# Sequence changes in a nanobody against ribosome-binding factor A

The target is ribosome-binding factor A from a Marinimicrobia bacterium, possibly a single domain of it.

Target sequence: MTISINSIKPYKRSTRLSNQIQKILCSIFIKDMLIDNAIISITKVNLSSDIKLANVHISIFTSNNTDPSEILDRIIKEKKEIKYKMGLLLNAKYVPELKFHLDTSMKSYDEINNLLKK

Starting nanobody, the first baseline: DVQLVESGGGLVQPGGSLRLSCAASGRTSGIILMGWFRQAPGKEREFVVAIFRKGGTVDAVSLEGRFTISRDNAKNTVYLQINSLRPEDTAVYYCASIVVEYDESTGEAPLDSYWGQGTLVTVSS

The two are predicted to dock like this:
Amino acid sequence: MTISINSIKPYKRSTRLSNQIQKILCSIFIKDMLIDNAIISITKVNLSSDIKLANVHISIFTSNNTDPSEILDRIIKEKKEIKYKMGLLLNAKYVPELKFHLDTSMKSYDEINNLLKK
Amino acid sequence: DVQLVESGGGLVQPGGSLRLSCAASGRTSGIILMGWFRQAPGKEREFVVAIFRKGGTVDAVSLEGRFTISRDNAKNTVYLQINSLRPEDTAVYYCASIVVEYDESTGEAPLDSYWGQGTLVTVSS
Repeated sequence: MTISINSIKPYKRSTRLSNQIQKILCSIFIKDMLIDNAIISITKVNLSSDIKLANVHISIFTSNNTDPSEILDRIIKEKKEIKYKMGLLLNAKYVPELKFHLDTSMKSYDEINNLLKK
Repeated sequence: DVQLVESGGGLVQPGGSLRLSCAASGRTSGIILMGWFRQAPGKEREFVVAIFRKGGTVDAVSLEGRFTISRDNAKNTVYLQINSLRPEDTAVYYCASIVVEYDESTGEAPLDSYWGQGTLVTVSS
């Protein structure tokens, strides 16, 4: 299971691709996140109907003194590198563009409970 | 694997202080967060405080700053300092960690969690 909840349900083509993108992005974020005071979770990936845009919804768990929007801004600044790394792992001719959205954050203790329930 | 061992629990009087320890061993290089939870008799386990690898902390607002987490990176150990103890602080205190488990065969880096067995803190007159 990825950081986000793993589900077993009937797959459509777009659902399979969305799940694949989610797994790849989780791996990219975790490898790079070890240098900061944050855990970045992908809560969902919604592909546009033409599969040219991936709307990536993220939740950011961080220390009390850090604004999650600051971490989102860093992710947005790295968007081209993230897309490039994803493209290498996706093994597809077309790599969707990425748009990142901050999920409405839960309170910190609710988020840490969810992370530890595995 | 990561193993967590708590120590330092015991019987204390109200208004006293206590310091709990949690020593991590095993694959500790993947630990990104360590922290403390507690479970009082008849209640659900609740979050107390946590500390990131780089030292940032998160604490439960309801605990009014009486609980302080710190770490000794050389020993892979976190400490929970509990001050101004009250009878309602009586609980089993659990250490927990979040660990990145990189799998080179799949290229995935899932997060796993590990828990200690807990240490009992009793606050009574």

All structures and outcomes below are computed, not measured, so every effect on binding is a prediction drawn from models. Residues are numbered sequentially along each chain.

## 1. L33Q/K54M

The first variant carries two mutations. L33, in CDR1, packs on I39 and I112 of the target. K54, in CDR2, packs on I35 and D36, with hydrogen bonds to the backbone of I35 and, through its own backbone, to N37.

The modelled interface deteriorates sharply, and the baseline stands. The model no longer places the binder reliably, so no new contacts can be read. Q33 probably suits the site poorly, since it sets a polar group against two nonpolar side chains. The share due to M54 cannot be separated.

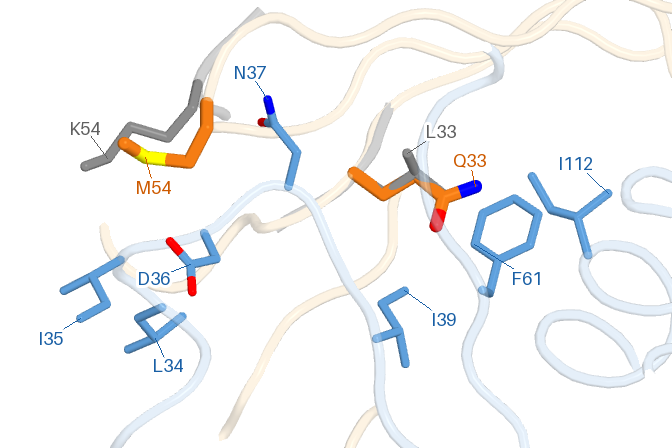
Close-up of L33Q and K54M, laid onto the earlier design's pose, with the old side chains gray, the new ones orange and the target's residues blue (L34, I35, D36, N37, I39, F61 and I112). Only one of the repeated predictions is pictured each time, with dashes for its possible hydrogen bonds; the discussion ignores those that don't recur across predictions.

## 2. G30S

G30 lies in CDR1 and has no steady contact with the target. The mutation adds a small hydroxyl-bearing side chain.

With S30 the modelled interface is essentially unchanged, and the mutation is not carried forward. S30 also finds no steady partner on the target. Elsewhere, I98 in CDR3 loses its packing on I39. The flat result fits a position that takes no direct part in the interface.

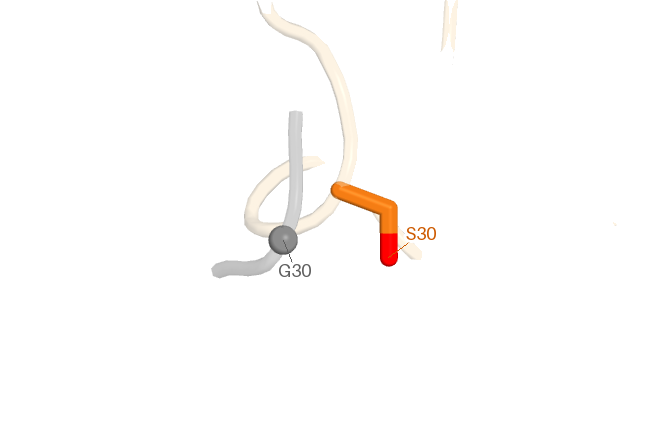
Close-up of G30S, where no target residue is close enough to be drawn.

## 3. G56P/S113D

G56, in CDR2, comes only marginally close to N37 and S63. S113, near the end of CDR3, packs on L116, and its side chain hydrogen-bonds to that residue's backbone. The variant puts proline at the first position and aspartate at the second.

Here the modelled interface deteriorates sharply, so neither mutation is kept. The binder again lacks a dependable placement, leaving the new contacts unknown. Proline is rigid and D113 brings a negative charge close to nonpolar L116. Either could plausibly do harm, and the pair does not show which matters more.

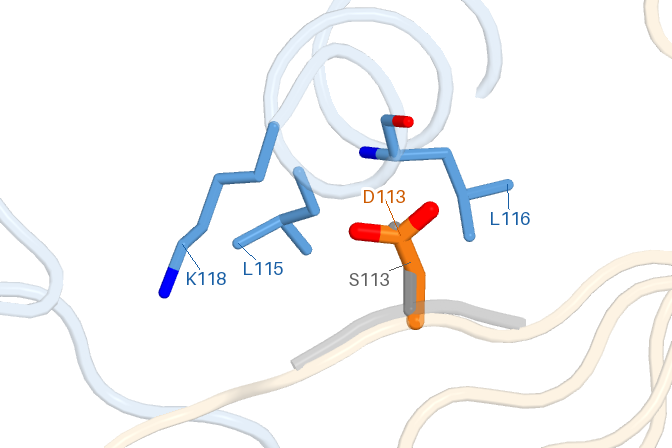
Close-up of S113D, laid onto the earlier design's pose, with L115, L116 and K118 of the target drawn.

## 4. P110S

P110 sits in CDR3 without a steady contact of its own. This variant changes it alone, to serine.

The modelled interface improves, and S110 enters the baseline. The new side chain itself only grazes I30. Its neighbors change more: the backbone of G107 now hydrogen-bonds to K31, and A109 packs on K31. Serine is less rigid than proline, which may let this stretch of the loop settle more closely against the target.

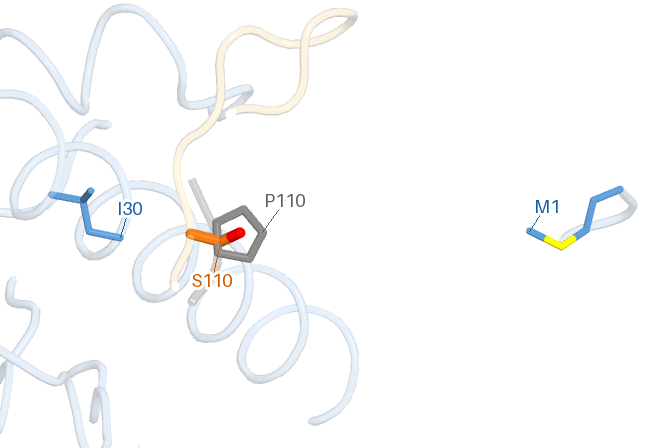
Close-up of P110S, with M1 and I30 of the target drawn.

## 5. T57L

T57, in CDR2, meets N64 through a hydrogen bond between the two backbones. Leucine replaces its small polar side chain with a larger nonpolar one.

There is no real change in the modelled interface, and T57 stays. L57 makes the same backbone hydrogen bond to N64. Because that bond does not involve the side chain, it is unsurprising that the position tolerates the exchange.

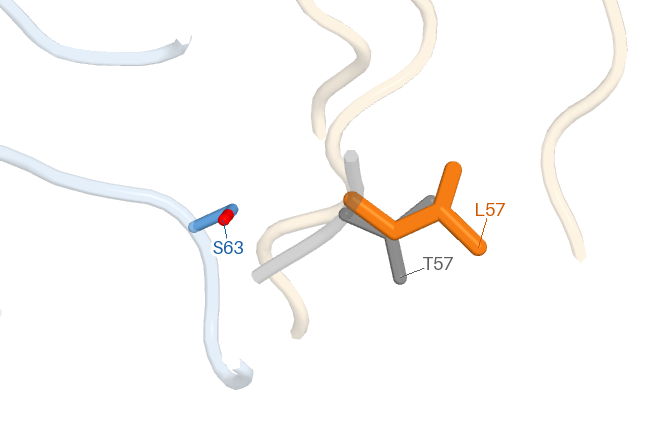
Close-up of T57L, with S63 of the target drawn.

## 6. I32F/L33R

Two adjacent CDR1 residues change together. In the current baseline I32 packs on I39, while L33 packs on I39 and F61. Phenylalanine keeps position 32 nonpolar; arginine makes position 33 long and positively charged.

The modelled interface deteriorates sharply, and the baseline is unchanged. No trustworthy placement remains from which to read contacts. R33 is the likelier source of trouble, because it brings a charge to a nonpolar patch, but F32 was not tested separately.

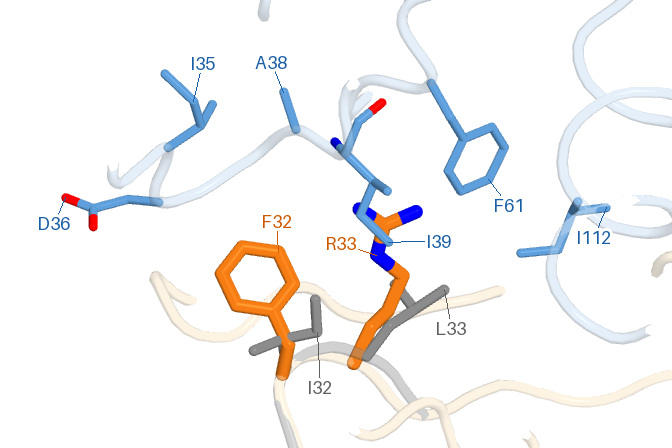
Close-up of I32F and L33R, laid onto the earlier design's pose, with I35, D36, A38, I39, F61 and I112 of the target drawn.

## 7. T57I/A109G

T57 again offers its backbone to N64. A109, in CDR3, hydrogen-bonds to S27 through its backbone and packs on I30 and K31. The variant places isoleucine at 57 and removes the methyl group at 109.

On balance the modelled interface holds level, and neither mutation is adopted. I57 keeps the bond to N64, and G109 keeps the one to S27 but loses its packing on I30 and K31. The backbone of D59 gains a hydrogen bond to N64, while that of G107 loses its bond to K31. These small gains and losses may offset one another.

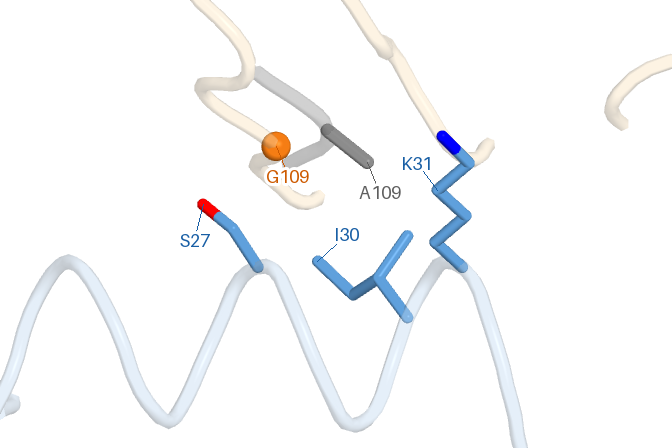
Close-up of A109G, with S27, I30 and K31 of the target drawn.

## 8. F52S/S110M

F52 is a broad contact in CDR2, packing on N37, A38, I39, F61, T62 and S63. S110, carried in the baseline, only grazes I30. Serine now replaces the aromatic ring, and methionine takes position 110.

The modelled interface deteriorates sharply, and both mutations are dropped. The binder's placement becomes unreliable. Loss of the large ring is a plausible cause, as serine is too small to cover the same surface. M110 may contribute too.

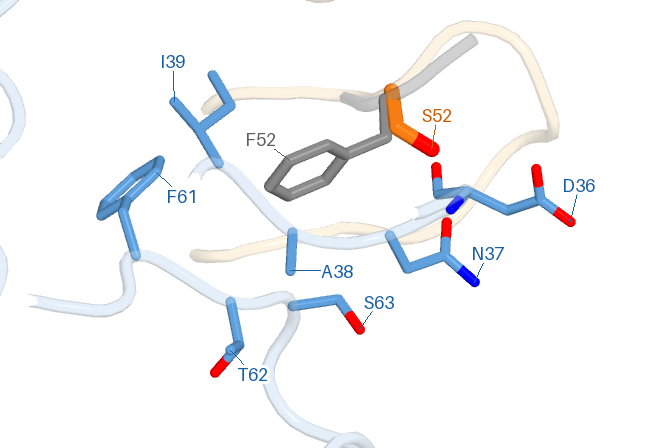
Close-up of F52S, laid onto the earlier design's pose, with D36, N37, A38, I39, F61, T62 and S63 of the target drawn.

## 9. D59Q/Y102W

The side chain of D59, at the edge of CDR2, hydrogen-bonds to N64. Y102, in CDR3, packs on K31. Glutamine removes the charge at 59, and tryptophan enlarges the aromatic group at 102.

The modelled interface stays about the same, so the baseline keeps D59 and Y102. Q59 still reaches N64, now through its backbone, but W102 has no steady contact. A larger aromatic group evidently does not secure a hold on K31 here.

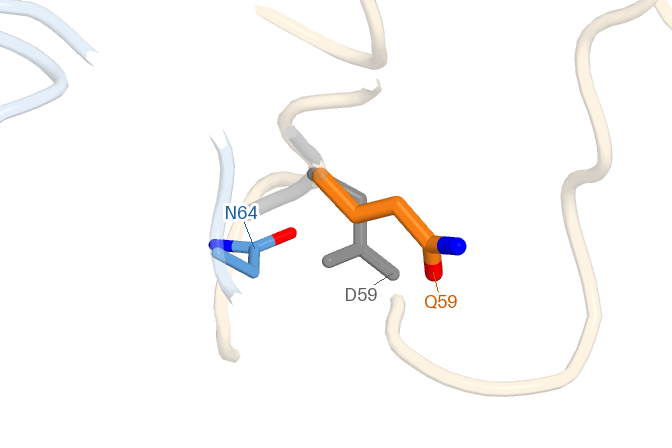
Close-up of D59Q, with N64 of the target drawn.

## 10. L33F/I98S

L33 packs on I39 and F61. I98, in CDR3, packs on I39, L115 and L116. The variant enlarges the first side chain and exchanges the second for a small polar one.

The modelled interface deteriorates, though a placement can still be read, and the baseline stands. F33 packs on I39, I112 and L116, so it remains engaged. S98 keeps only marginal contact with L115 and L116, and I32 loses I39. The shrinkage at 98 probably costs nonpolar contact, but the effect of F33 is not isolated.

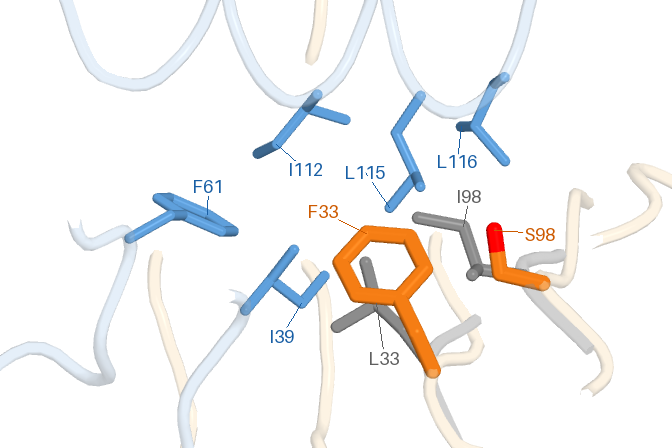
Close-up of L33F and I98S, with I39, F61, I112, L115 and L116 of the target drawn.

## 11. Y102E/S113G

Y102 packs on K31. S113 packs on L116 and hydrogen-bonds to its backbone. Glutamate introduces a negative charge at 102, while glycine removes the side chain at 113.

The modelled interface improves, and both mutations join the baseline. E102 forms a salt bridge with K31, as suits their opposite charges. G113 only brushes L115 and L116. L33 regains I112, yet E108 loses its salt bridge with K23. The charge pairing may help, but the gain belongs to the pair of mutations.

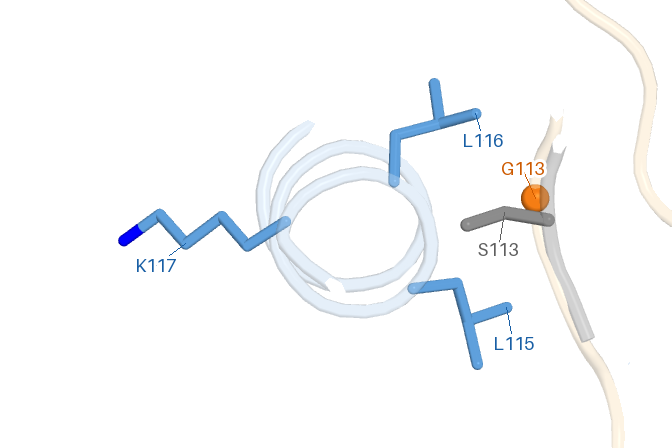
Close-up of S113G, with L115, L116 and K117 of the target drawn.

## 12. G113I/Y114M

Both G113 and its neighbor Y114 make slight contacts near the target's C-terminal end, G113 with L115 and L116, Y114 with L116. Isoleucine and methionine replace them.

Together they cause the modelled interface to deteriorate, and the baseline is retained. I113 does pack on L115 and L116, but M114 has no steady contact and L111 loses L115. The contacts do not fully explain the decline; added nonpolar surface at 113 is not enough to prevent it.

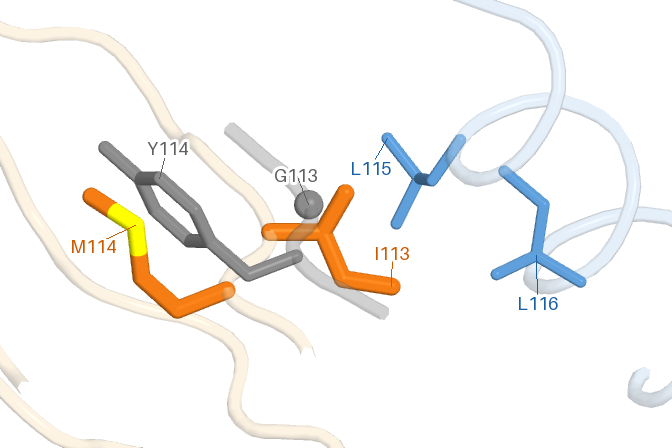
Close-up of G113I and Y114M, with L115 and L116 of the target drawn.

## 13. L111Y/D112K

L111, in CDR3, packs on I30 and L115. Next to it, D112 forms a salt bridge with K118. Tyrosine enlarges the first side chain, and lysine reverses the charge of the second.

The modelled interface improves, and both mutations are carried forward. Y111 packs on I30, I39 and L115, whereas K112 has no steady contact. The salt bridge between E102 and K31 also disappears. The wider reach of the aromatic side chain may outweigh these losses, although the variant does not isolate it.

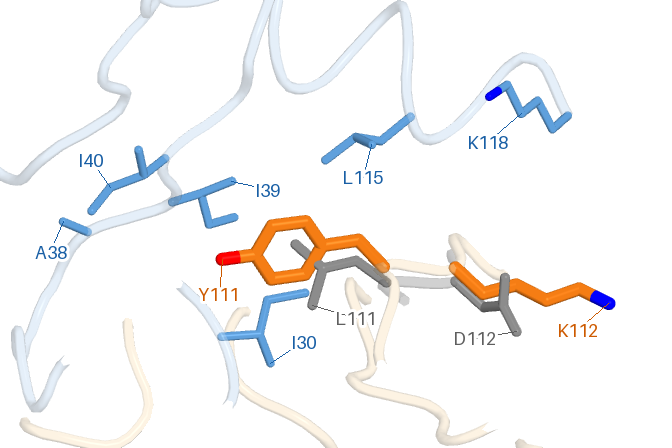
Close-up of L111Y and D112K, with I30, A38, I39, I40, L115 and K118 of the target drawn.

## 14. K54G/E108L

K54 now packs only on D36. E108, in CDR3, lies at the margin of K23, I24 and S27. The variant removes the long side chain at 54 and replaces the charged one at 108 with leucine.

Again the modelled interface improves, and the baseline takes up both changes. G54 forms a backbone-to-backbone hydrogen bond with D36, and the backbone of G55 gains one to N37. L108 packs on K23, I24 and S27. A nonpolar side chain plausibly suits I24 better than a charged one, but credit must be shared with G54.

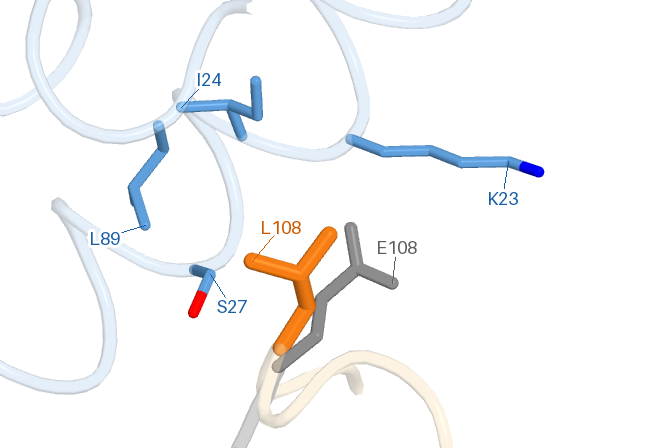
Close-up of E108L, with K23, I24, S27 and L89 of the target drawn.

## 15. I32Y/E101V

I32 packs on D36 and I39, while E101, in CDR3, has no steady target contact. Tyrosine adds an aromatic ring and a hydroxyl group at 32; valine removes the charge at 101.

The modelled interface is nearly unchanged, and the baseline remains. Y32 packs on D36, A38 and I39, and its side chain hydrogen-bonds to the backbone of I35, D36 and A38. V101 stays uninvolved. Meanwhile L33 loses I39 and G55 loses its bond to N37, which may cancel the local gain.

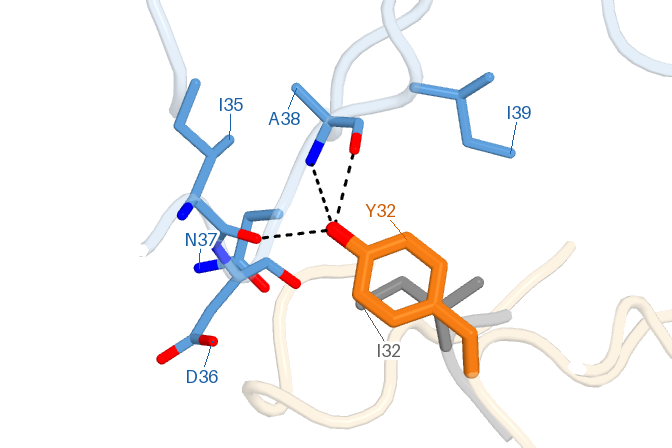
Close-up of I32Y, with I35, D36, N37, A38 and I39 of the target drawn.

## 16. V100I/G107S

Both positions lie in CDR3. V100 packs on I30, and the backbone of G107 hydrogen-bonds to K31. Isoleucine is slightly larger than valine, and serine adds a small polar side chain.

No clear shift appears in the modelled interface, and neither mutation is kept. I100 still packs on I30, and S107 preserves the backbone bond to K31. Such conservative changes leave the main contacts intact, consistent with the flat outcome.

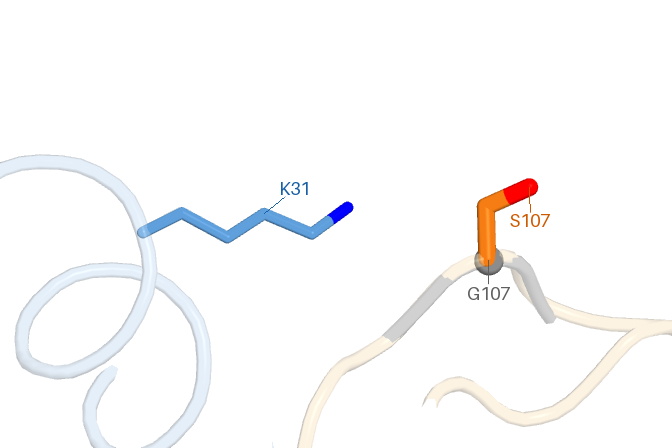
Close-up of G107S, with K31 of the target drawn.

## 17. A109G/Y111L

A109 packs on S27, I30 and K31 and hydrogen-bonds to S27 through its backbone. Y111 packs on I30, I39 and L115. The variant trims position 109 to glycine and returns position 111 to leucine.

The modelled interface deteriorates, and the baseline keeps A109 and Y111. G109 retains only its backbone bond, L111 no longer reaches I39, and E102 loses K31. Less side-chain surface probably weakens the packing, though the two contributions remain entangled.

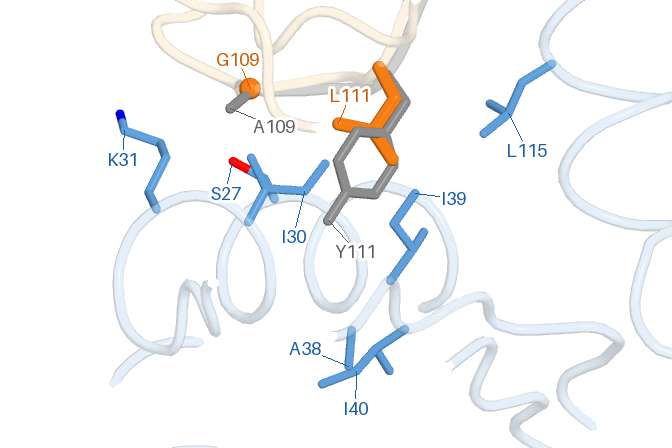
Close-up of A109G and Y111L, with S27, I30, K31, A38, I39, I40 and L115 of the target drawn.

## The best design and what the target favors

The best design overall is the baseline established by K54G/E108L. It combines those mutations with Y102E, P110S, L111Y, D112K and S113G, and its modelled interface is far better than that of the start.

Final sequence: DVQLVESGGGLVQPGGSLRLSCAASGRTSGIILMGWFRQAPGKEREFVVAIFRGGGTVDAVSLEGRFTISRDNAKNTVYLQINSLRPEDTAVYYCASIVVEEDESTGLASYKGYWGQGTLVTVSS

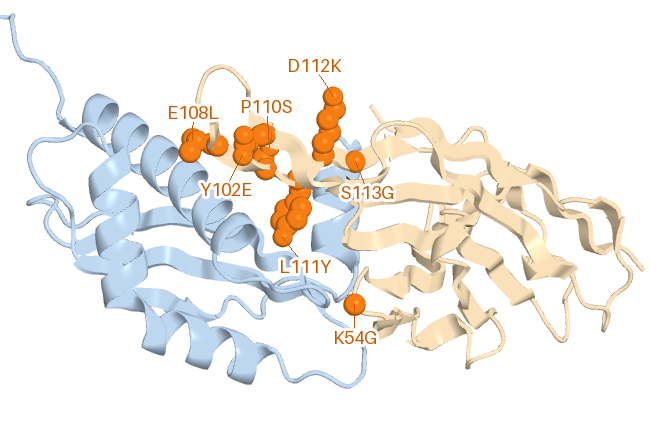
The whole final complex, with the target pale blue, the binder pale orange and the side chains that differ from the start shown as orange spheres.

The predictions favor a binder that covers the nonpolar surface around I39, F61, I112, L115 and L116. Position 33 calls for a nonpolar side chain: both variants with a polar or charged residue there fail badly, though each carries a second mutation. Position 52 appears to need a large aromatic group, and position 98 a bulky nonpolar one, with the same reservation. F37, F47 and W115 also contribute nonpolar contacts in the final model but were never varied.

Around K23, I24, S27, I30 and K31, the best design uses L108, A109 and Y111 for packing and E102 for a salt bridge with K31. Serine is favored over proline at 110, the one improvement traced to a single mutation. Near D36, N37 and N64, backbone hydrogen bonds from CDR2 matter more visibly than long side chains; position 57 tolerates threonine, leucine or isoleucine.

The predictions advise against polar or charged groups at 33, loss of bulk at 52 or 98, and aspartate at 113. Glycine at 113 belongs to an improved pair, while isoleucine belongs to a worse one despite its added packing. More contact at one position is therefore no guarantee of a better interface.